# Nanobody design review: a Desulfofundulus helix-turn-helix domain protein

The target was a helix-turn-helix domain protein from Desulfofundulus.

Target sequence: MNVGARIKQLRKAKKLSQRELADLTSISQPVINRLENNTRIADVDSLKRICSALGITLAEFFADQAPELPPDIRQMIDVARKLTPLQRELIISVMKEMAKDNQTEGE

Starting nanobody sequence: EVQLVESGGGLVQPGGSLRLSCVGSGRSLSRYATGWYRQAPGQEPEFLARILVNGVIAYADSVKGRFTISRDLAKSTVYLQMDYLKPEDTAVYYCNAALPGSLEDAWGQGTQVTVSS

The predicted pose of the binder on its target:
Amino acid sequence: MNVGARIKQLRKAKKLSQRELADLTSISQPVINRLENNTRIADVDSLKRICSALGITLAEFFADQAPELPPDIRQMIDVARKLTPLQRELIISVMKEMAKDNQTEGE
Amino acid sequence: EVQLVESGGGLVQPGGSLRLSCVGSGRSLSRYATGWYRQAPGQEPEFLARILVNGVIAYADSVKGRFTISRDLAKSTVYLQMDYLKPEDTAVYYCNAALPGSLEDAWGQGTQVTVSS
Repeated sequence: MNVGARIKQLRKAKKLSQRELADLTSISQPVINRLENNTRIADVDSLKRICSALGITLAEFFADQAPELPPDIRQMIDVARKLTPLQRELIISVMKEMAKDNQTEGE
Repeated sequence: EVQLVESGGGLVQPGGSLRLSCVGSGRSLSRYATGWYRQAPGQEPEFLARILVNGVIAYADSVKGRFTISRDLAKSTVYLQMDYLKPEDTAVYYCNAALPGSLEDAWGQGTQVTVSS
């Protein structure tokens, strides 16, 4: 994982400038810039402050999930977690058929 | 899971003021980082203000000095006081809440603010 790129990705997903993230973390804007560009190694305290400002855990920081999914996609995930594995398999099949129509029409 | 409902939008003349409210139901907002965003038609969503669980606040430069975020945790409500409104402030305003350990932010459905003479 590129830690600096992950910080930048998450900041932009929240629509925050480097200055706004600096204000939320009490980390100076030049240090935020160096962390994002990997010219400074991020320590655990800096990452904790950044995660707190973003409203995520350190575990979520290191996860491979997209940090800023559209709200409707996020709602779909929450609902799907309440389904049985069989129910999810059925829904995925429907979604795959609908997606084929979108691609076919795009040709 | 928290559900957010915005209110207080409407039509206002330039130079006027509005106070938006965002009520969280189902959960207290005390463990959430909360904030406000806006989106005008055809524009990208714009960050306005955020208040962290520990009370630290940040504002976008475009609204500093005119907008004030606050919260009343007892009422599970976040506010956005908007003063000296300009036509450029016309947008749908969204309340946002993030809880560490949740997969996604909560969003309200939005409230329309229109600034026109």

Nothing here was measured in an experiment; all structures and effects on binding were computational predictions.

## CDR3 and its surroundings near target E60 and K14

The first design carried G101K in the binder's CDR3 (residues are numbered sequentially along each chain, not by an antibody scheme). G101 had formed a backbone hydrogen bond to target E60. Predicted binding was much weaker, and the starting nanobody remained the parent sequence. The mutant could not be placed reliably on the target, so its contacts were unknown. Although lysine might seem a natural partner for a glutamate, the hydrogen bond may have depended on a close approach or a backbone shape that glycine allows.

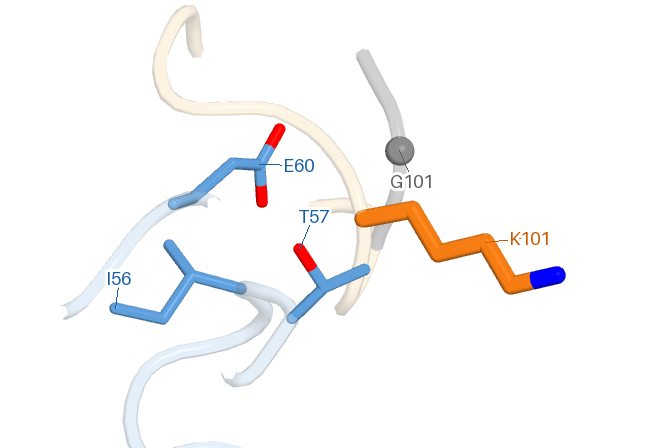
G101K is shown with target I56, T57 and E60, with the old residue in gray, the new side chain in orange and the target's residues in blue. The close-ups each come from a single predicted structure, whose polar contacts are dashed; some don't hold up in repeat predictions, and the text doesn't count them.

D105Y replaced the CDR3 aspartate that formed a salt bridge with target K14. This design came out far behind in the prediction and was dropped. No dependable binding arrangement emerged. Tyrosine is bulkier and uncharged, so the likely cost was leaving K14 without its partner, particularly with the binder's positively charged R50 close by.

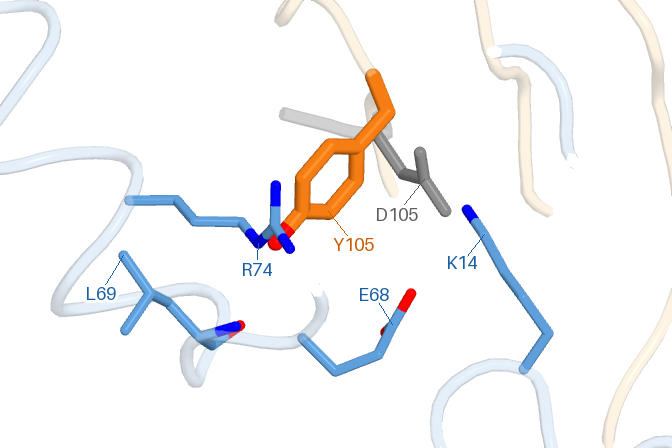
D105Y is shown with target K14, E68, L69 and R74.

L103E put an acid in place of a CDR3 leucine that only grazed target E60. The mutation was expected to reduce affinity sharply, and the parent sequence was kept. The modelled complex was too uncertain to interpret, but a new negative charge near E60 could plausibly have repelled the loop.

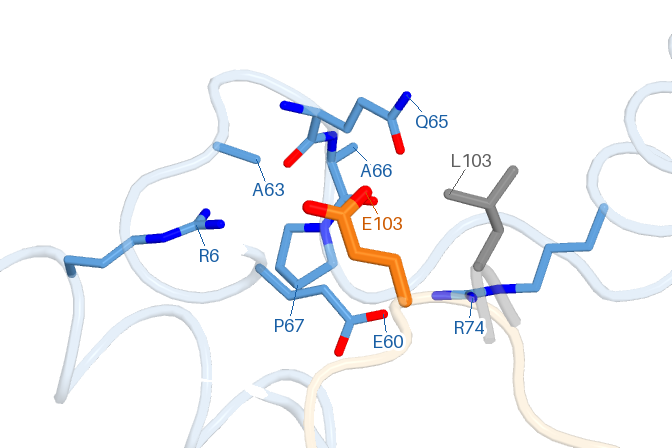
L103E appears among target residues including R6, E60, A63 and R74.

The next design combined A33S in CDR1, V53I in CDR2 and P100F in CDR3. Neither A33 nor V53 had a consistent target contact, whereas P100 rested against target G55 and I56. Predicted binding was far weaker, and none of the mutations was retained. The nanobody had no well-defined position on the target. Exchanging a compact, rigid proline for a large aromatic residue was the most obvious suspect, though its effect could not be separated from the other two.

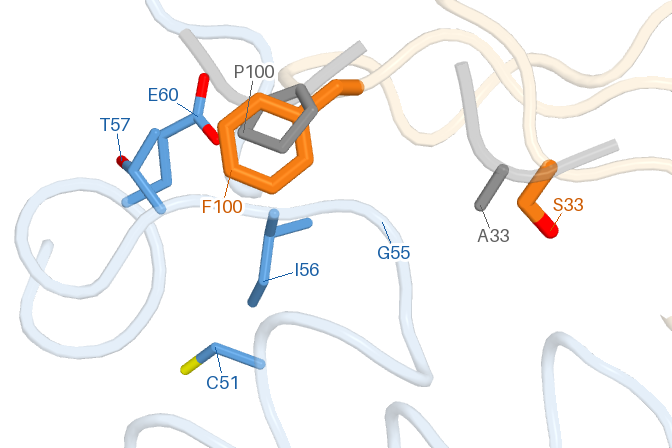
P100F and A33S are shown with target C51, G55, I56, T57 and E60.

E104L changed a CDR3 glutamate that made no lasting contact with the target. It came out ahead in the prediction and became the parent sequence. L104 made no lasting contact either, but elsewhere binder W107 now lay against target P85. The benefit was therefore probably indirect, perhaps a change in how the loop sat once its charge was reduced; the contacts did not establish a mechanism.

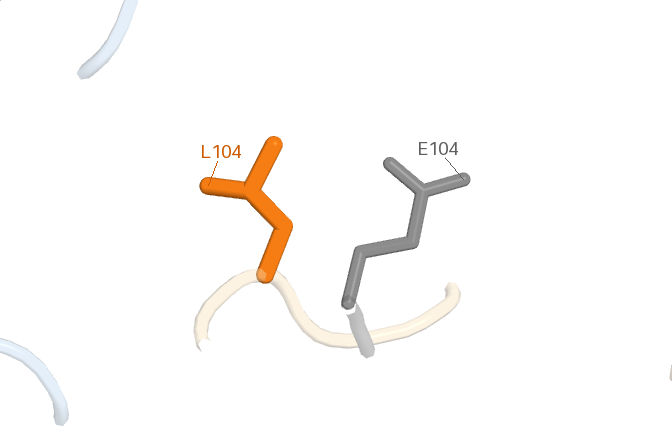
E104L is shown with no target residue near enough to be drawn.

On this background, A98N enlarged a CDR3 alanine that lightly touched target K14, L54 and G55. A large loss of affinity was predicted, so alanine stayed. No trustworthy complex was obtained. Asparagine may have been too large for a site so near the target's backbone, or may have brought in a polar amide with nothing to pair with.

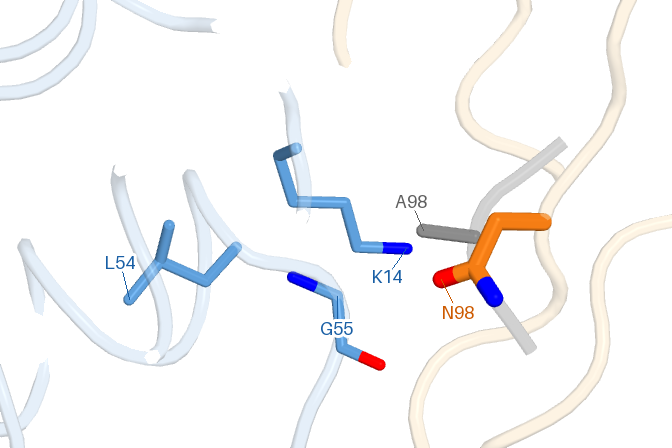
A98N is shown beside target K14, L54 and G55.

## CDR2 along target R19 to S26, and the CDR3 turn

Y59S shortened a CDR2 residue that had a backbone hydrogen bond to target R19. The design fell far behind the parent sequence in the prediction and was set aside. Its placement on the target was unresolved. A backbone bond does not in itself require tyrosine, which suggested that a substantial side chain here helped support the local structure of CDR2.

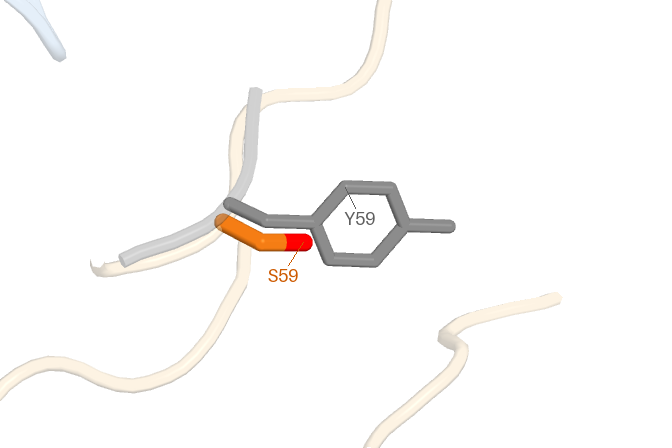
Y59S is shown without target residues, as none lay within drawing distance.

G101Y placed an aromatic ring at the CDR3 glycine whose backbone bonded to target E60. Predicted binding weakened greatly, and glycine was retained. As with lysine, no reliable complex emerged. Similar results from such different side chains pointed to size or backbone geometry as the problem, more than to charge.

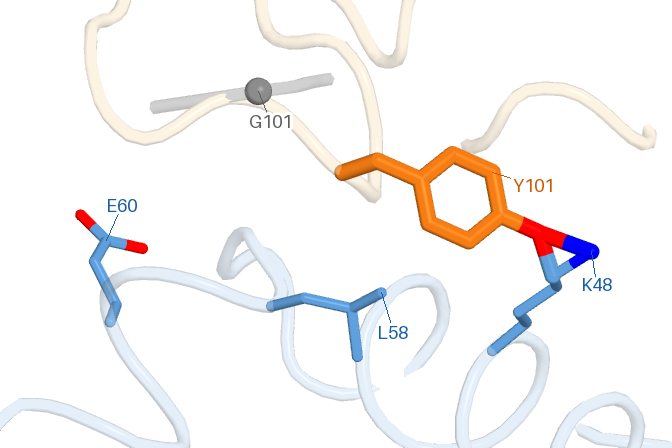
G101Y is shown with target K48, L58 and E60.

P100Y altered the neighboring proline, which in this parent sequence made only glancing contact with target G55, T57 and E60. It was expected to reduce affinity substantially and was not kept. New contacts could not be assigned. Here an aromatic replacement was unfavorable on its own, and since the original contacts were light, proline's contribution may have been largely to shape the turn.

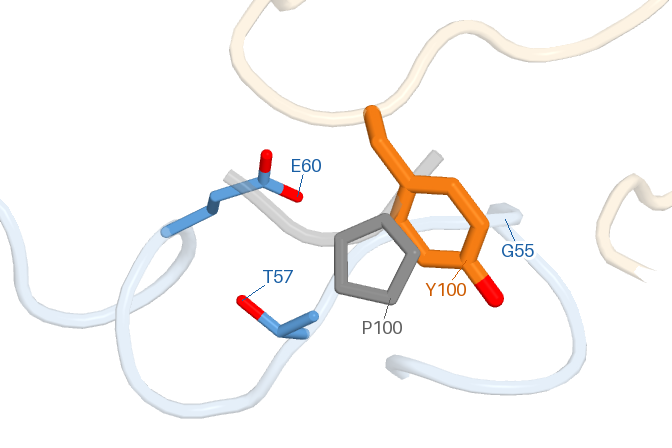
P100Y is shown with target G55, T57 and E60.

V56K and Y59M in CDR2 were then combined with S102N in CDR3. V56 had packed against target L24, Y59 had the backbone hydrogen bond to target R19, and S102 had brushed target E60. Predicted binding was stronger, and all three mutations joined E104L in the parent sequence.

K56 kept the contact with L24 and added a hydrogen bond to target S26. M59 touched target E20 lightly, N102 still brushed E60, and binder A58 gained packing against E20. Lysine plausibly suited its site because its hydrocarbon stem could cover a leucine while its tip reached a polar partner, but no mutation was isolated as the cause. The result did show that tyrosine was dispensable at position 59 in this combination; methionine may have supplied bulk that serine lacked.

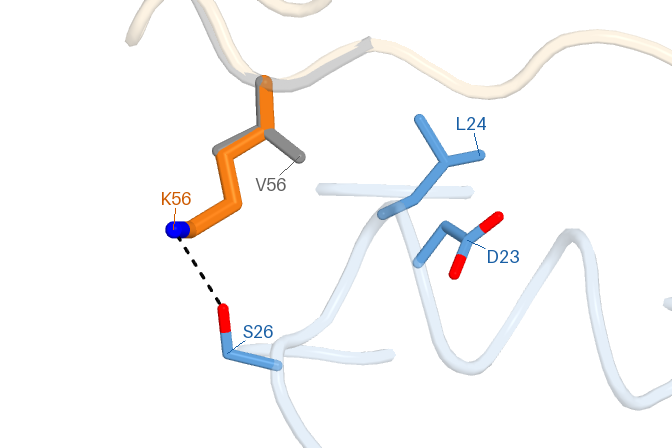
V56K is shown with target D23, L24 and S26.

## Packing around target L24 and the G55 loop

Another design brought together A58G, L99A and P100D. In the parent sequence, A58 sat against target E20 and L24, L99 grazed target G55, and P100 packed against target G55 and I56. The combination came out far behind in the prediction and was discarded.

G58 retained only a faint contact with L24, A99 still grazed G55, and D100 lay against target T57 instead of proline's partners. There were apparent gains elsewhere: binder D61 formed a salt bridge with target R19, binder A98 packed against G55, and binder R50 no longer sat close to target K14. However, D61 also approached the like-charged target D23. Lost packing and a looser CDR3 may have outweighed the gains, although the blame could not be assigned to a single mutation.

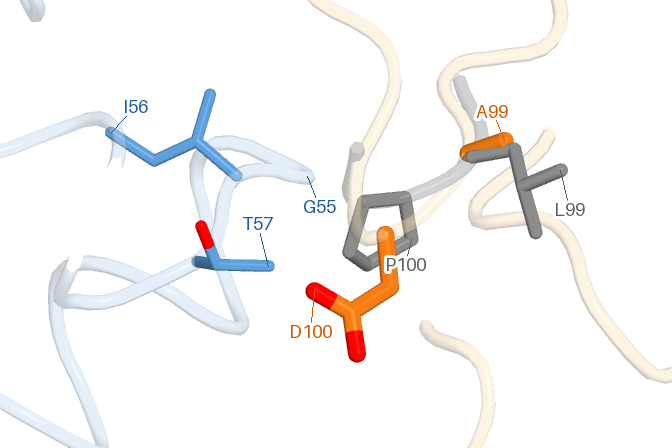
P100D and L99A are shown with target G55, I56 and T57.

G101L introduced a branched, nonpolar side chain where the binder's backbone hydrogen-bonded to target E60. The prediction was for much weaker binding, leaving the parent sequence unchanged. There was no credible bound arrangement to inspect. Charged, aromatic and aliphatic replacements had now behaved alike, strengthening the inference that this turn needed glycine's small size or conformational freedom.

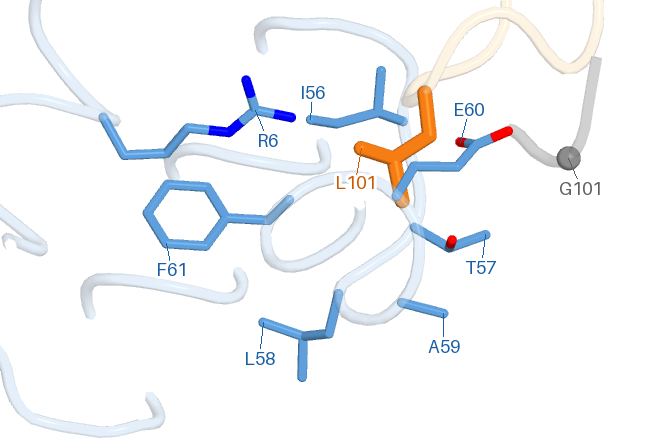
G101L appears among target residues including I56, T57, E60 and F61.

A58L enlarged the CDR2 alanine that lay against target E20 and L24. Affinity was expected to fall steeply, and the mutation was rejected. The model gave no settled placement for the binder. Leucine probably crowded a site that a methyl group already filled. The thinner contacts of G58 in the earlier combination were also consistent with alanine being a good fit.

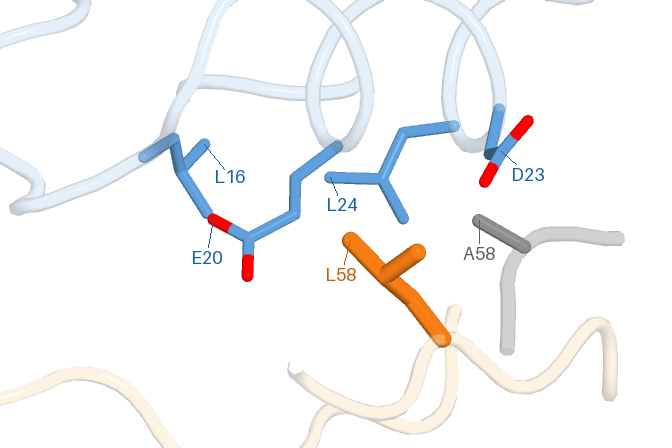
A58L is shown with target L16, E20, D23 and L24.

## The CDR3 flanks and the surface near target K14

L104I exchanged leucine for its isomer at a binder position with no persistent target contact. Predicted binding was essentially unchanged, and the parent sequence kept leucine. I104 likewise formed no persistent contact. This fitted the idea that the earlier gain came from removing glutamate or adding general nonpolar character, with the exact shape mattering little.

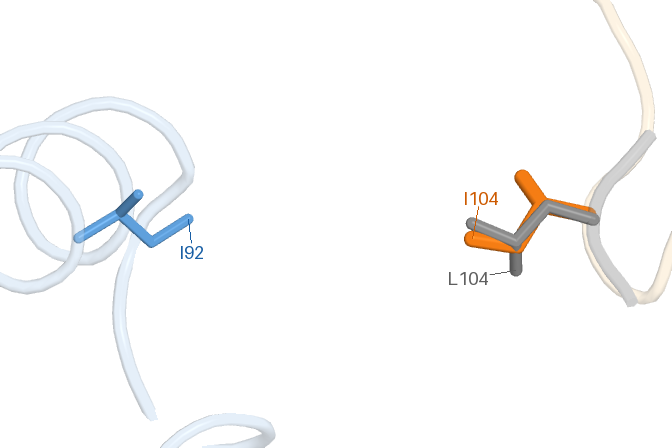
L104I is shown with target I92.

L103G removed the CDR3 side chain that lightly touched target E60. The mutation was expected to enhance affinity and was carried into the parent sequence. G103 still made only slight contact with E60. Farther away, framework D61 gained a salt bridge with target R19, while binder K64 came near that same positive residue. Glycine may have relaxed the loop and let the nanobody settle differently. Since leucine proved unnecessary, the earlier L103E result more likely reflected the added glutamate than the missing leucine.

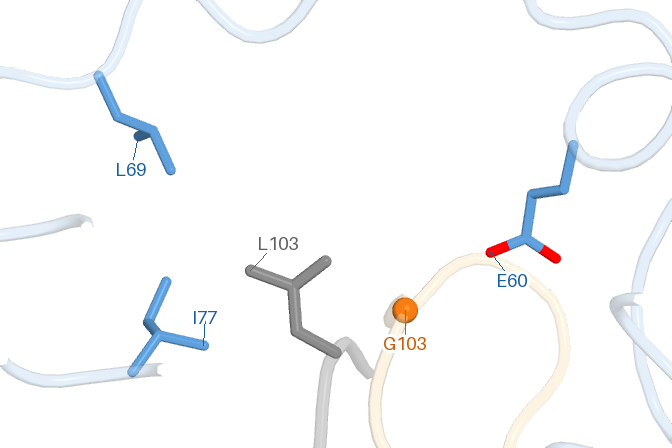
L103G is shown with target E60, L69 and I77.

A98G trimmed the binder alanine that rested on target G55. The design came out about level in the prediction, and alanine was kept. G98 touched G55 only faintly, but binder N102 gained a backbone hydrogen bond to target E60, and binder R50 was no longer close to target K14. These changes may have offset one another. Together with A98N, the result suggested that this position tolerated shrinking much better than growth.

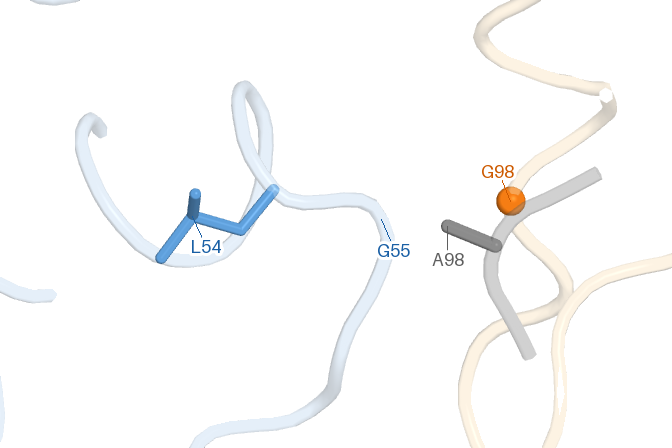
A98G is shown beside target L54 and G55.

R50Y and I57R in CDR2 were tested together with G101Y. R50 had packed against target L24 and hydrogen-bonded to the backbone of target A53, while lying near the like-charged K14. I57 had skimmed target D23 and L24, and G101 had its backbone bond to target E60. Predicted binding was far weaker, and the parent sequence stood. No reliable complex was available to explain the loss. G101Y had been strongly unfavorable alone and could have accounted for it, so little could be concluded about R50Y or I57R.

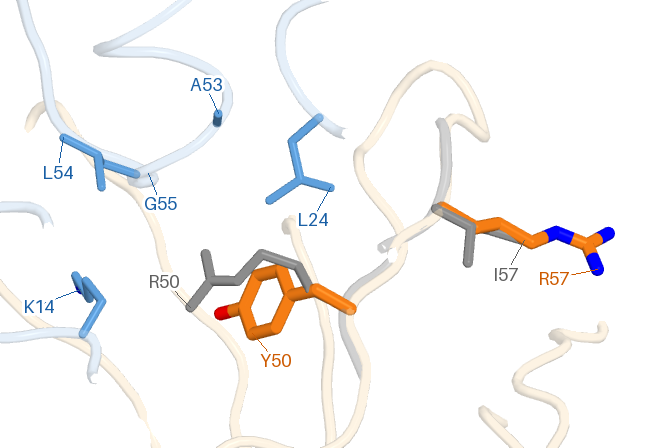
R50Y and I57R are shown with target K14, L24, A53, L54 and G55.

## The interface as a whole

The best design carried V56K, Y59M, S102N, L103G and E104L. It came out far ahead of the starting nanobody in the prediction, and its interface was modelled with confidence.

Final sequence: EVQLVESGGGLVQPGGSLRLSCVGSGRSLSRYATGWYRQAPGQEPEFLARILVNGKIAMADSVKGRFTISRDLAKSTVYLQMDYLKPEDTAVYYCNAALPGNGLDAWGQGTQVTVSS

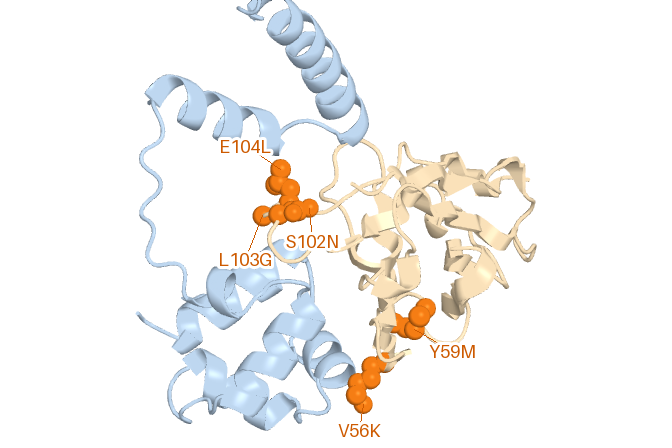
The whole final complex is shown with the target in pale blue, the binder in pale orange and the side chains that differ from the start as orange spheres.

The predictions favored a binder that met the target's basic residues with acids and aromatic rings. Binder D105, E44 and D61 formed salt bridges with target K14, K15 and R19, respectively; of these only D105 was mutated, at a large predicted cost. In the framework, Y37 packed against target K14 and K15 and bonded to the K14 backbone, F47 covered target K15, L16 and E20, and Y94 lay against target P85.

Around target L24, the favored CDR2 surface consisted of R50, L52, K56 and a small A58, with R50 and K56 also reaching the target's A53 backbone and S26, respectively. Binder position 59 made a backbone hydrogen bond to target R19 with either tyrosine or, in the final complex, methionine.

Against target G55, I56 and E60, the predictions favored a compact CDR3, with alanine or glycine at 98, proline at 100 and glycine at 101. Glycine at 103 and leucine or isoleucine at 104 were preferred despite little or no direct contact. The changes to avoid, according to the predictions, were larger side chains at 58, 98, 100 and 101, serine at 59, glutamate at 103 or 104, and trading the acid at 105 for a bulky neutral residue.